The starting design is a 126-residue nanobody directed against a class I SAM-dependent methyltransferase, or possibly one domain of it. All structures and binding effects described here are computed and would need testing in the laboratory.

Target: MAFTESDVYNNEAFFKQYMKRRYRENSPNESIEKPAFFQLIGDVKGKKILDLGCGDAKFGEELLEKDCHSYTGIEGSELMYENAKKQLENQNGTVHFLNLKDYTYPPATFDLVTSRLALHYIEHLDTIFQNVFQTLKTNGTFTFSVQHPVITSSFESLQTSDKRTSWLVDDYFKLGKRVEPWIDQEVIKYHRTTEEYFTLLQQAGFTITSLKEATPNPAYFQNEEEYKRRLRIPLFLLFSCTK

Starting nanobody: QVQLVESGGGLVQAGDSLRLSCAASGRPVSDGAIGWFRQALGKEREFVAVIIGDGGITYYTDSVKGRFTISRDNAKNTVYLQMNSLKPEDTAVYYCARLLLYIGDSYPNPSFYGYWGQGTQVTVSS

Here is the predicted structure of the unmutated complex.
């Protein structure tokens, strides 16, 4: 396709929708995933942190406010990267516009590696896990969250209303590429079973210390009916691991 | 306003060198990603080279490896494409653009770029 000025604007609109879907505000990410994630990582005071797929680095700012030693974020969206630079201005935080595969992982450097809702976009997760293992200090921890394998198994349920009470699980043991439909675009994600995530972590050398499905906590909901609806479908899978 | 403007094109003979410039405004070149593409008459726009991130990681299409060098000058907010040992098949309109989404192997795919410049013609006669 030849490029015109209108093509440029259309591509920008697509990328804005992509990032909006990935980094939705006032979503289960805030009420369900984030509390569970913070519980798993615990006290970050004094820790050197690497954050894979950091988005606009709002999470990184919270970690710096909790007195982590330093924060390094990796982000592949130019829009989110620019927002992250502004977010971390005048703080001991840096962000790089890179694919996770291109980051040079320094050996035995970080106390904690985090990744929130980013790794289900990665085709070759085994390589990323190997890099994380090498960049962690001895006794360092790796904590990440992904969209739950129940959700990534099939996206056909997205063609119904926004207030779903059930989810169609299909092709669960067929690992690999899935296409998530958007309004007028498609997003590629990579479906893995819970077992596949576990196996890849063990093969990289990790000791898995926790697996969470982020059971909703009523304290984070203002609406009891929404809380009850969120008990019906698991949205997130979280792991915590040590080197 | 985010803009890219190409310059430095021209008519040269096979074996000559040429340096293209991509002058950026609105956003720095120092930590983003800017790539060069080219489009020969009657053909689709093809990837040439890209420079990515604050570390300046570079990628090239195979047909230009060893002959072309992408670089940047952060003080001038400009990305360069140094083209050596030019061949008639290098004849094209050369465009620069910003890589907006770097996922998987997205950098050779023009669909993941935006803020395209207007292009500069390079013609290599035999």
């Amino acid at each position: 396709m030849a490029f015109t000025e209108s093509d440029v604007y259309n591509n920008e609109a697509f990328f804005k929708q992509y990032m909006k879907r990935r980094y939705r505000e006032n979503s289960p990410n805030e009420s369900i995933e984030k509390p569970a994630f913070f519980q798993l990582i615990g006290d970050v005071k004094g820790k050197k942190i690497l954050d894979l797929g950091c988005g606009d680095a709002k999470f990184g700012e919270e970690l710096l406010e909790k007195d982590c030693h330093s924060y390094t974020g990796i982000e592949g969206s130019e829009l989110m990267y620019e927002n992250a630079k502004k977010q971390l201005e005048n703080q001991n935080g840096t962000v790089h516009f890179l694919n996770l595969k291109d980051y040079t992982y320094p050996p035995a450097t970080f106390d904690l590696v985090t990744s929130r809702l980013a790794l289900h976009y990665i085709e070759h997760l085994d390589t990323i896990f190997q890099n994380v293992f090498q960049t962690l200090k001895t006794n360092g921890t790796f904590t990440f969250s992904v969209q739950h394998p129940v959700i990534t198994s099939s996206f056909e349920s997205l063609q119904t209303s926004d207030k779903r009470t059930s989810w169609l699980v299909d092709d669960y043991f067929k690992l690999g590429k899935r296409v998530e439909p958007w309004i007028d675009q498609e997003v590629i994600k990579y479906h893995r079973t819970t077992e596949e995530y576990f196996t890849l972590l063990q093969q990289a050398g990790f000791t898995i210390t926790s697996l969470k499905e982020a059971t909703p906590n009523p304290a984070y909901f203002q609406n009891e009916e929404e809380y009850k609806r969120r008990l019906r479908i698991p949205l997130f899978l979280l792991f915590s691991c040590t080197k | 306003q985010v803009q890219l403007v190409e310059s430095g094109g021209g008519l040269v003979q096979a074996g000559d060198s040429l340096r293209l410039s991509c002058a950026a405004s609105g956003r720095p070149v120092s930590d983003g990603a800017i790539g060069w593409f080219r489009q020969a008459l009657g053909k689709e726009r093809e990837f040439v080279a890209v420079i990515i991130g604050d570390g300046g990681i570079t990628y090239y299409t195979d047909s230009v490896k060893g002959r072309f060098t992408i670089s940047r000058d952060n003080a001038k907010n400009t990305v360069y494409l140094q083209m050596n040992s030019l061949k008639p098949e290098d004849t094209a309109v050369y465009y620069c653009a910003r890589l907006l989404l770097y996922i998987g192997d997205s950098y050779p795919n023009p669909s993941f770029y935006g803020y395209w410049g207007q292009g500069t013609q390079v013609t290599v006669s035999s």

Numbering runs sequentially along each chain, with no antibody scheme. The nanobody's CDR3 lies across the site: Leu100 and Tyr102 form backbone hydrogen bonds with target Glu78 and Gly76, and Asp105 pairs with target Lys101. In CDR1, Arg27 and Asp31 form salt bridges with target Glu78 and Lys85. In CDR2, Asp54 and Tyr59 hydrogen-bond to target His96 and Asp102. This design is the first lead.

## Round 1

The combination p.Asp31Glu + p.Tyr59Thr + p.Tyr115His is predicted to be strongly deleterious, with no reliable pose. It lengthens the acid beside target Tyr81, Glu82 and Lys85, and replaces the tyrosines that hydrogen-bonded to target Asp102 and Glu12. The shorter replacements may not reach those carboxylates, but the effects cannot be separated.

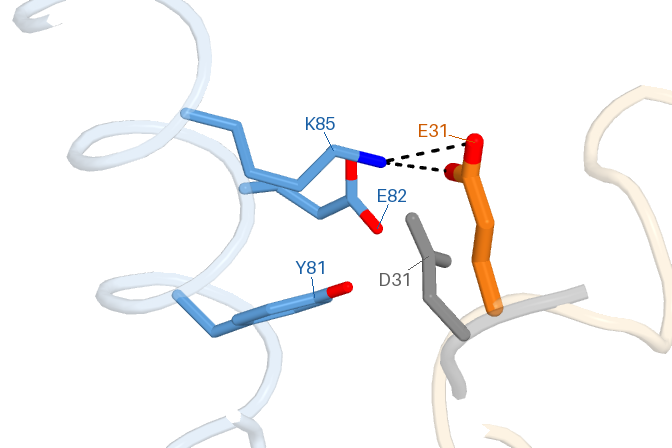
Mutation p.Asp31Glu near target Tyr81, Glu82 and Lys85, with the old side chain gray, the new one orange and target residues blue. The close-ups each come from a single predicted structure, whose polar contacts are dashed; the text counts only contacts that most of the models share.

## Round 2

With p.Ile103Lys + p.Pro110Glu + p.Gly114Ala, the design falls far behind in the prediction and finds no dependable placement. Within CDR3, Ile103 only grazed target Tyr18 and Asn99, Pro110 grazed target Asn11, and Gly114 had no lasting contact. Such sparse contacts do not explain the loss, though added charges or altered loop geometry might.

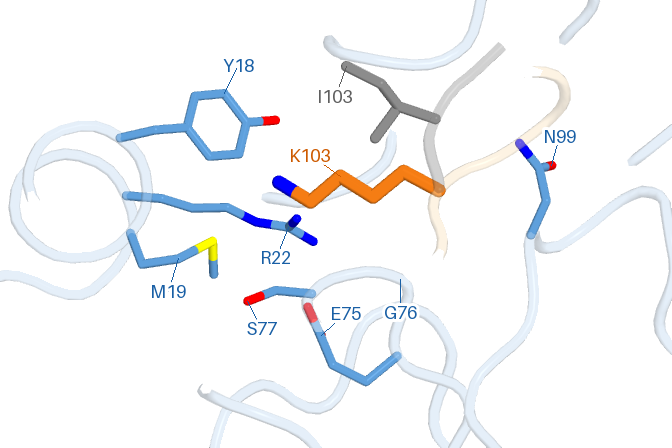
Mutation p.Ile103Lys near target Tyr18, Gly76 and Asn99, with the variant overlaid on the earlier pose.

## Round 3

The single mutation p.Asp54Ser brings a large predicted loss, leaving the pose uncertain. In CDR2, Asp54 hydrogen-bonded to His96 on a target strand. Serine is shorter and uncharged, so the starting design may depend on a bond that serine cannot maintain.

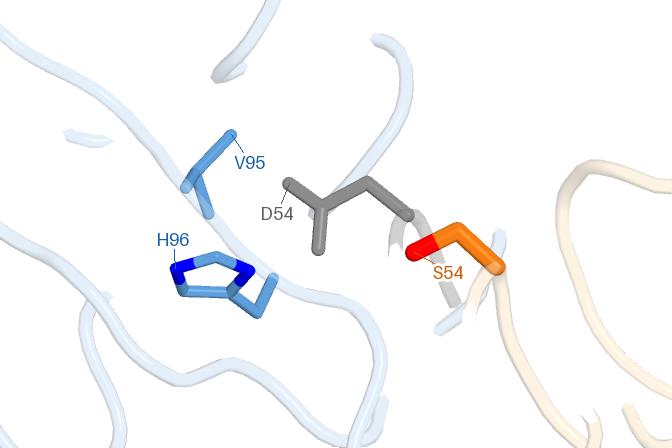
Mutation p.Asp54Ser beside target Val95 and His96.

## Round 4

The variant p.Tyr59Ile + p.Pro110Lys + p.Ser111Thr underperforms in silico. Ile59 has no hydroxyl and loses the contact with target Asp102, Lys110 finds no steady partner, and Thr111 settles against target Phe3. Elsewhere, binder Arg27 gains a salt bridge to target Glu82 while binder Tyr115 loses its hydrogen bond to Glu12. The lost bonds may outweigh the gains, and the starting design remains the current lead.

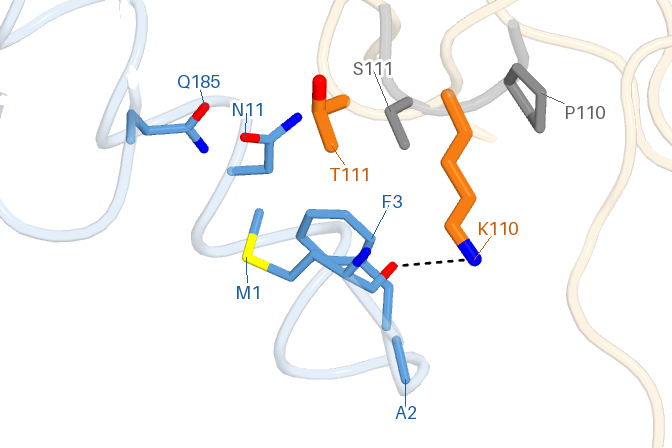
Mutations p.Ser111Thr and p.Pro110Lys near target Phe3 and Asn11.

## Round 5

The CDR1 pair p.Pro28Arg + p.Asp31Gly comes out ahead in the prediction and becomes the current lead. Position 28 has no steady contact before or after. Gly31, which only brushes target Tyr81 and Phe97, gives up the hydrogen bond to Tyr81 and the salt bridge to Lys85, but also removes a negative charge near target Glu82. Binder Tyr102 and Phe112 gain packing on target Phe97 and Phe14, while binder Tyr115 leaves Glu12. Relieved repulsion may contribute, though neither mutation is tested alone.

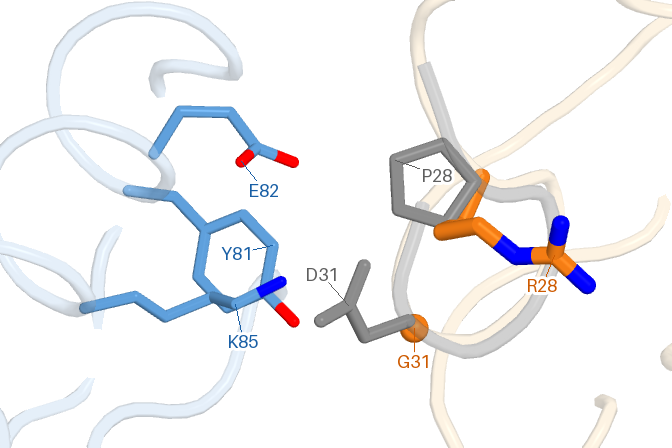
Mutations p.Asp31Gly and p.Pro28Arg, with target Tyr81, Glu82 and Lys85.

## Round 6

Under p.Ala33Gly + p.Gly104Asn + p.Asn109Leu, the modelled interface improves greatly, and all three are carried forward. Asn104 keeps the backbone hydrogen bond to target Asn99, adds bonds to the backbone of target Tyr121 and Glu123, and rests against Glu123. An amide suits exposed backbone because it both donates and accepts hydrogen bonds.

Gly33 largely withdraws from target Phe97, and position 109 still has no steady partner. The pose shifts, bringing binder Ile52 onto target Phe97 and binder Ile103 onto Tyr121. The contacts point to Asn104, but this round cannot apportion credit.

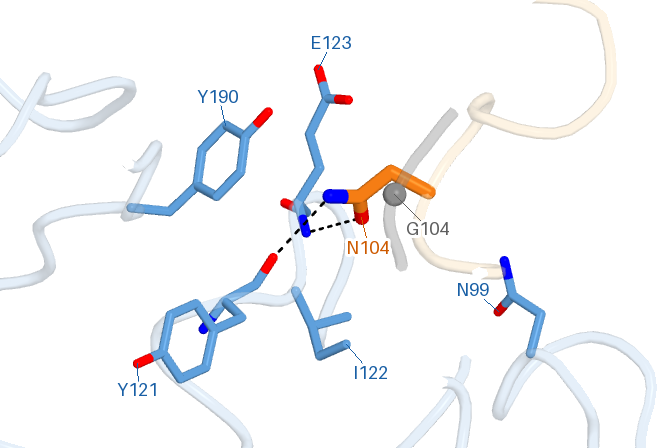
Mutation p.Gly104Asn among target Asn99, Tyr121, Ile122 and Glu123.

## Round 7

The mutation p.Asp54Asn is predicted to be roughly neutral and is not adopted. The hydrogen bond to target His96 fades to a slight touch, suggesting that the current lead has little need of it.

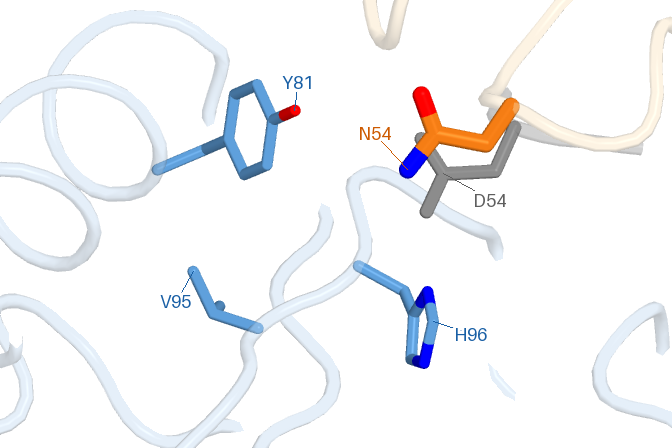
Mutation p.Asp54Asn near target Tyr81, Val95 and His96.

## Round 8

With p.Ile52Asn, the modelled interface deteriorates sharply and no trustworthy pose emerges. In CDR2, Ile52 lay against target Phe97. A polar amide is a poor substitute for branched hydrocarbon on an aromatic ring, which probably accounts for the loss.

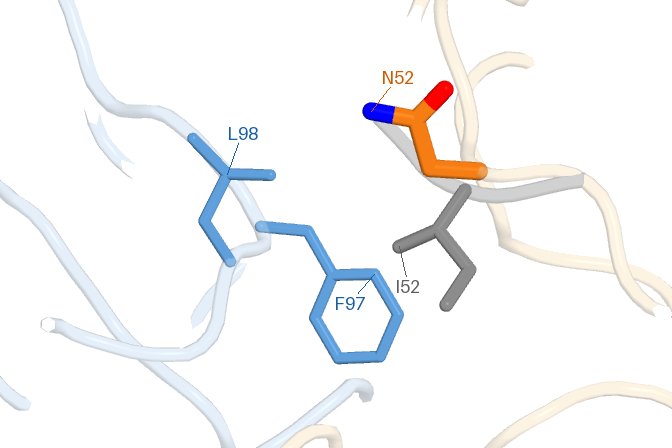
Mutation p.Ile52Asn by target Phe97 and Leu98, with the variant overlaid on the earlier pose.

## Round 9

The set p.Gly31Asp + p.Asn104Gly + p.Pro110Glu lands far behind in the prediction, without a settled pose. It returns an acid to the neighbourhood of target Glu82, removes the amide that bonded to target Tyr121 and Glu123, and replaces a CDR3 proline that had no steady contact. Any of these could contribute.

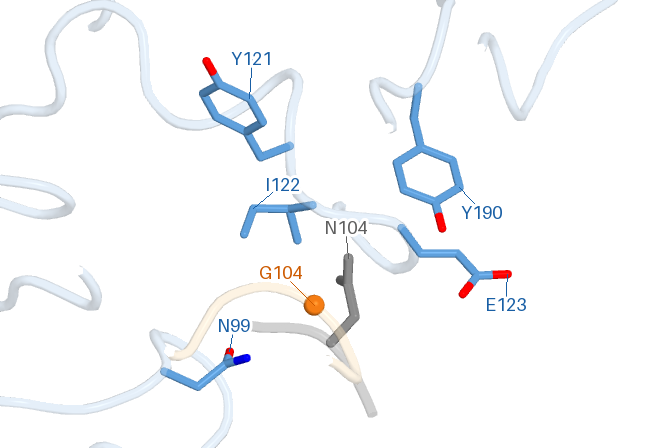
Mutation p.Asn104Gly near target Asn99, Tyr121, Ile122 and Glu123.

## Round 10

A predicted loss follows p.Tyr59Leu + p.Ile103Thr. Leu59 cannot hydrogen-bond to target Asp102. Thr103, smaller and more polar than isoleucine, leaves target Tyr121 and Ile122 and merely grazes Asn99. The salt bridge from binder Asp105 to target Lys101 also disappears, so both polar and nonpolar losses are plausible causes.

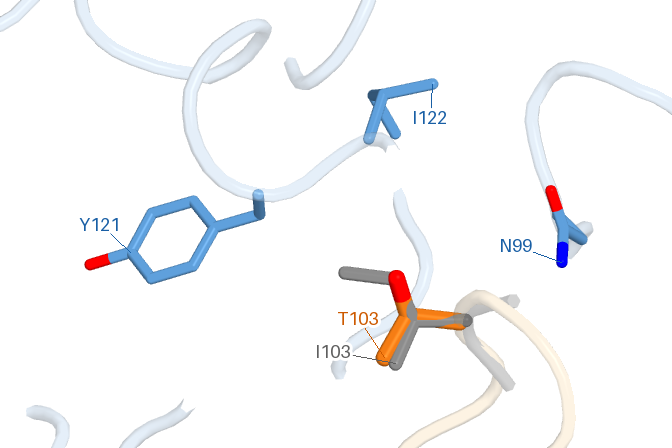
Mutation p.Ile103Thr near target Asn99, Tyr121 and Ile122.

## Round 11

Applied to the current lead, p.Asp54Ser makes essentially no difference in the prediction and is not kept. Ser54 only skims target His96. The same mutation was very costly in round 3, so the contacts acquired since may have made this hydrogen bond dispensable.

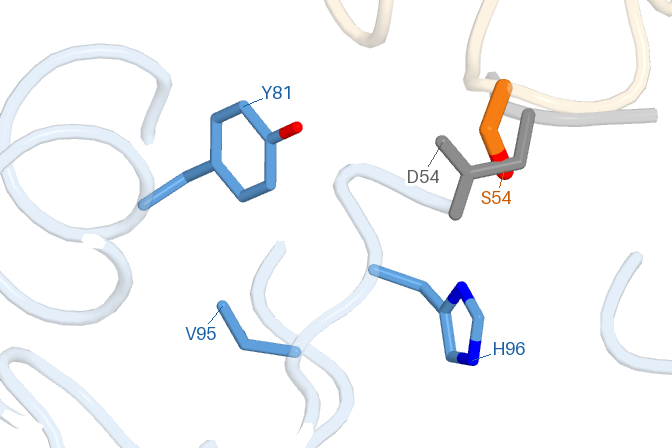
Mutation p.Asp54Ser near target Tyr81, Val95 and His96.

## Round 12

The CDR3 pair p.Leu100Gln + p.Tyr102Phe underperforms badly in silico. Both positions keep their backbone hydrogen bonds, but Gln100 loses packing on target Glu12, and Phe102 lacks the hydroxyl that bonded to target Asp102. The pose shifts, and binder Arg27, Asp54 and Tyr115 each lose contact with a target partner. A polar side chain at 100 may sit poorly against target Phe15, but the mutations are not separated.

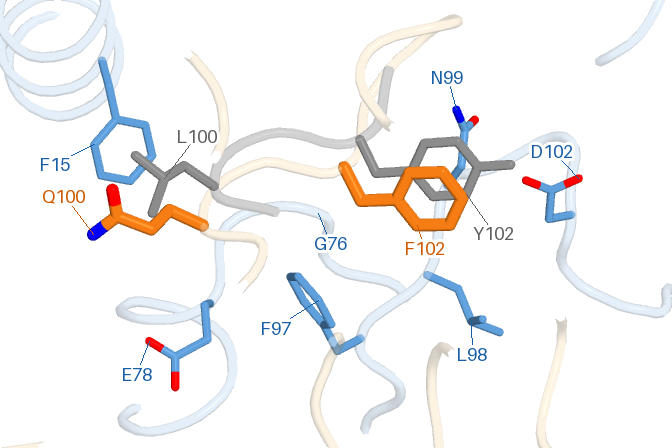
Mutations p.Tyr102Phe and p.Leu100Gln, with target Phe15, Glu78, Phe97 and Asp102.

## Round 13

On its own, p.Tyr102Thr outperforms the current lead in silico and takes its place. Thr102 retains the backbone bond to target Gly76 and the packing on target Phe97, Leu98 and Asn99, and now also nestles against Gly76. It gives up contact with target Asp102, against which binder Tyr59 now packs, while binder Asn104 gains a backbone bond to target Lys101.

A compact side chain may let the loop seat better. The tyrosine's hydrogen bond is evidently not essential, so its loss alone is unlikely to explain round 12.

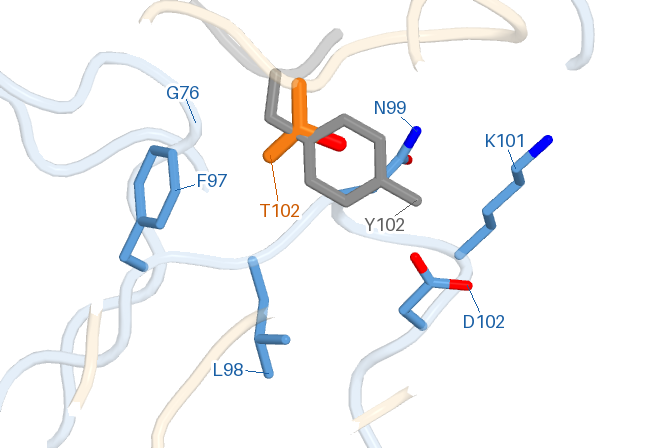
Mutation p.Tyr102Thr among target Gly76, Phe97, Leu98, Asn99 and Asp102.

## Round 14

The mutation p.Gly31Arg is predicted to be deleterious. Despite its positive charge, Arg31 only grazes target Tyr81 and Glu82 and forms no salt bridge. Binder Asp54 loses its bond to target His96, while new polar contacts appear elsewhere, including a salt bridge from binder Arg98 to target Glu78. These changes do not clearly explain the result; CDR1 may simply benefit from glycine's small size or flexibility.

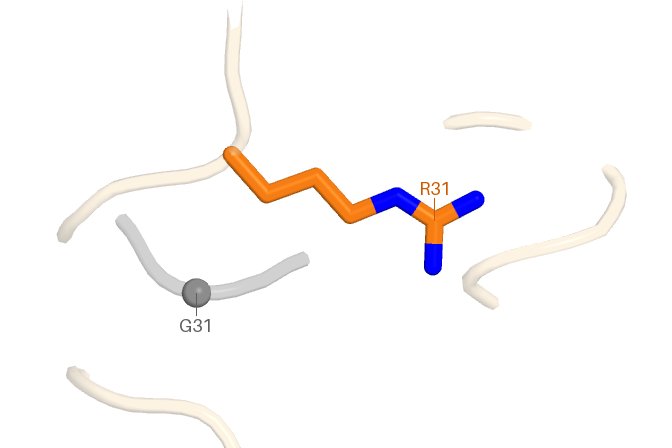
Mutation p.Gly31Arg, with the old binder overlaid on the new pose and no target residue near enough to draw.

## Round 15

The reversion p.Asn104Gly produces a large predicted loss. Gly104 keeps the backbone bond to target Asn99, but the bonds to target Lys101, Tyr121 and Glu123 go, along with packing on Ile122 and Glu123. The pose shifts and binder Ile103 slips off target Ile122. This isolates the value of asparagine, which appears to anchor CDR3 to the target's loop.

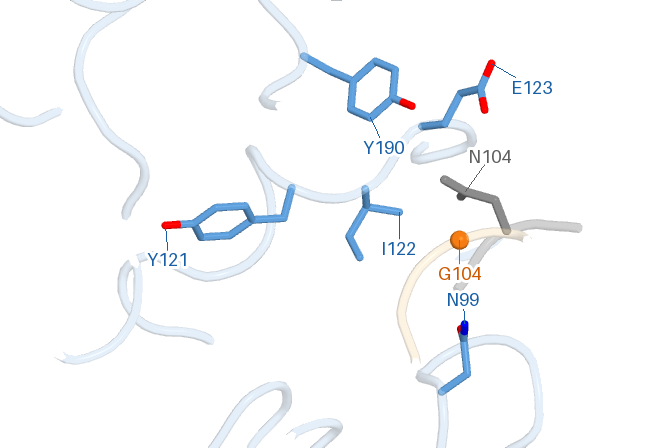
Mutation p.Asn104Gly beside target Asn99, Tyr121, Ile122 and Glu123.

## Round 16

With p.Asn104His + p.Phe112Asn, the modelled interface deteriorates severely and no credible pose remains. Histidine can hydrogen-bond, but its bulkier ring may not match the backbone of target Tyr121 and Glu123 as the amide did. The second mutation removes a ring that packed on target Glu5, so the loss cannot be assigned to either alone.

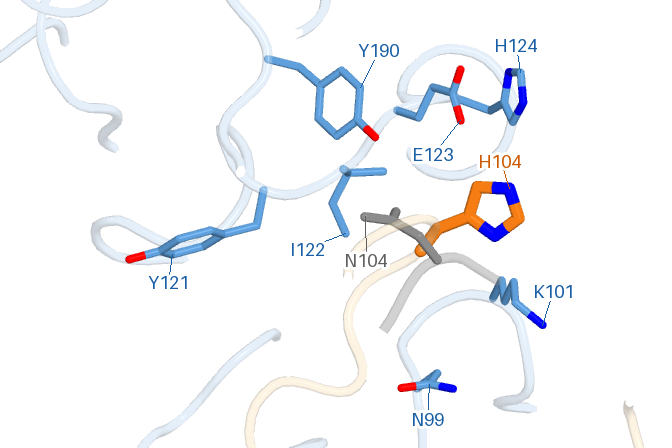
Mutation p.Asn104His among target Asn99, Lys101, Tyr121, Ile122 and Glu123.

## What the predictions favor

The best design is the lead from round 13, carrying p.Pro28Arg + p.Asp31Gly + p.Ala33Gly + p.Tyr102Thr + p.Gly104Asn + p.Asn109Leu. It comes out far ahead of the start in the prediction, with a confidently modelled interface.

Final nanobody: QVQLVESGGGLVQAGDSLRLSCAASGRRVSGGGIGWFRQALGKEREFVAVIIGDGGITYYTDSVKGRFTISRDNAKNTVYLQMNSLKPEDTAVYYCARLLLTINDSYPLPSFYGYWGQGTQVTVSS

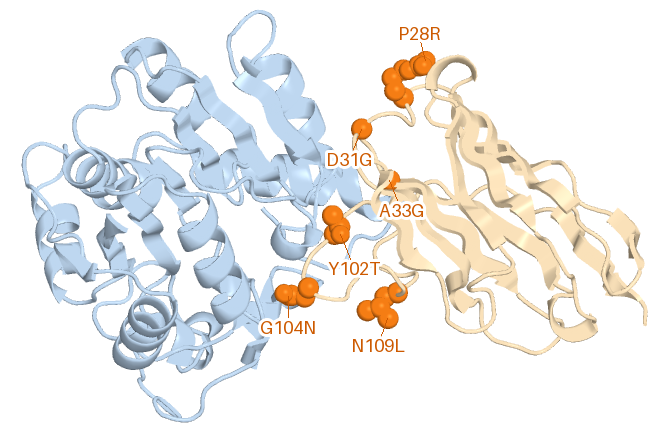
The final complex, with the target pale blue, the binder pale orange and side chains that differ from the start as orange spheres.

The predictions favor a CDR3 held by backbone hydrogen bonds from binder positions 100 and 102 to target Glu78 and Gly76, with compact threonine at 102 and asparagine at 104 reaching the backbone of target Tyr121 and Glu123. They also favor a hydrophobic side chain at binder position 52 against target Phe97. Binder Ile103 on target Tyr121 and Ile122, Tyr59 on target Asp102, and Leu100 look worth keeping, although they were changed only in combinations. Salt bridges from binder Arg27 to target Glu78 and from binder Asp105 to target Lys101 persist but were never probed directly.

The changes to avoid are a polar amide at binder position 52, glycine at 104 and, less certainly, histidine there. At 31, glycine is preferred to arginine and probably to an acid. Position 54 tolerates small neutral polar side chains, but this is seen only after the rest of the modelled interface has improved.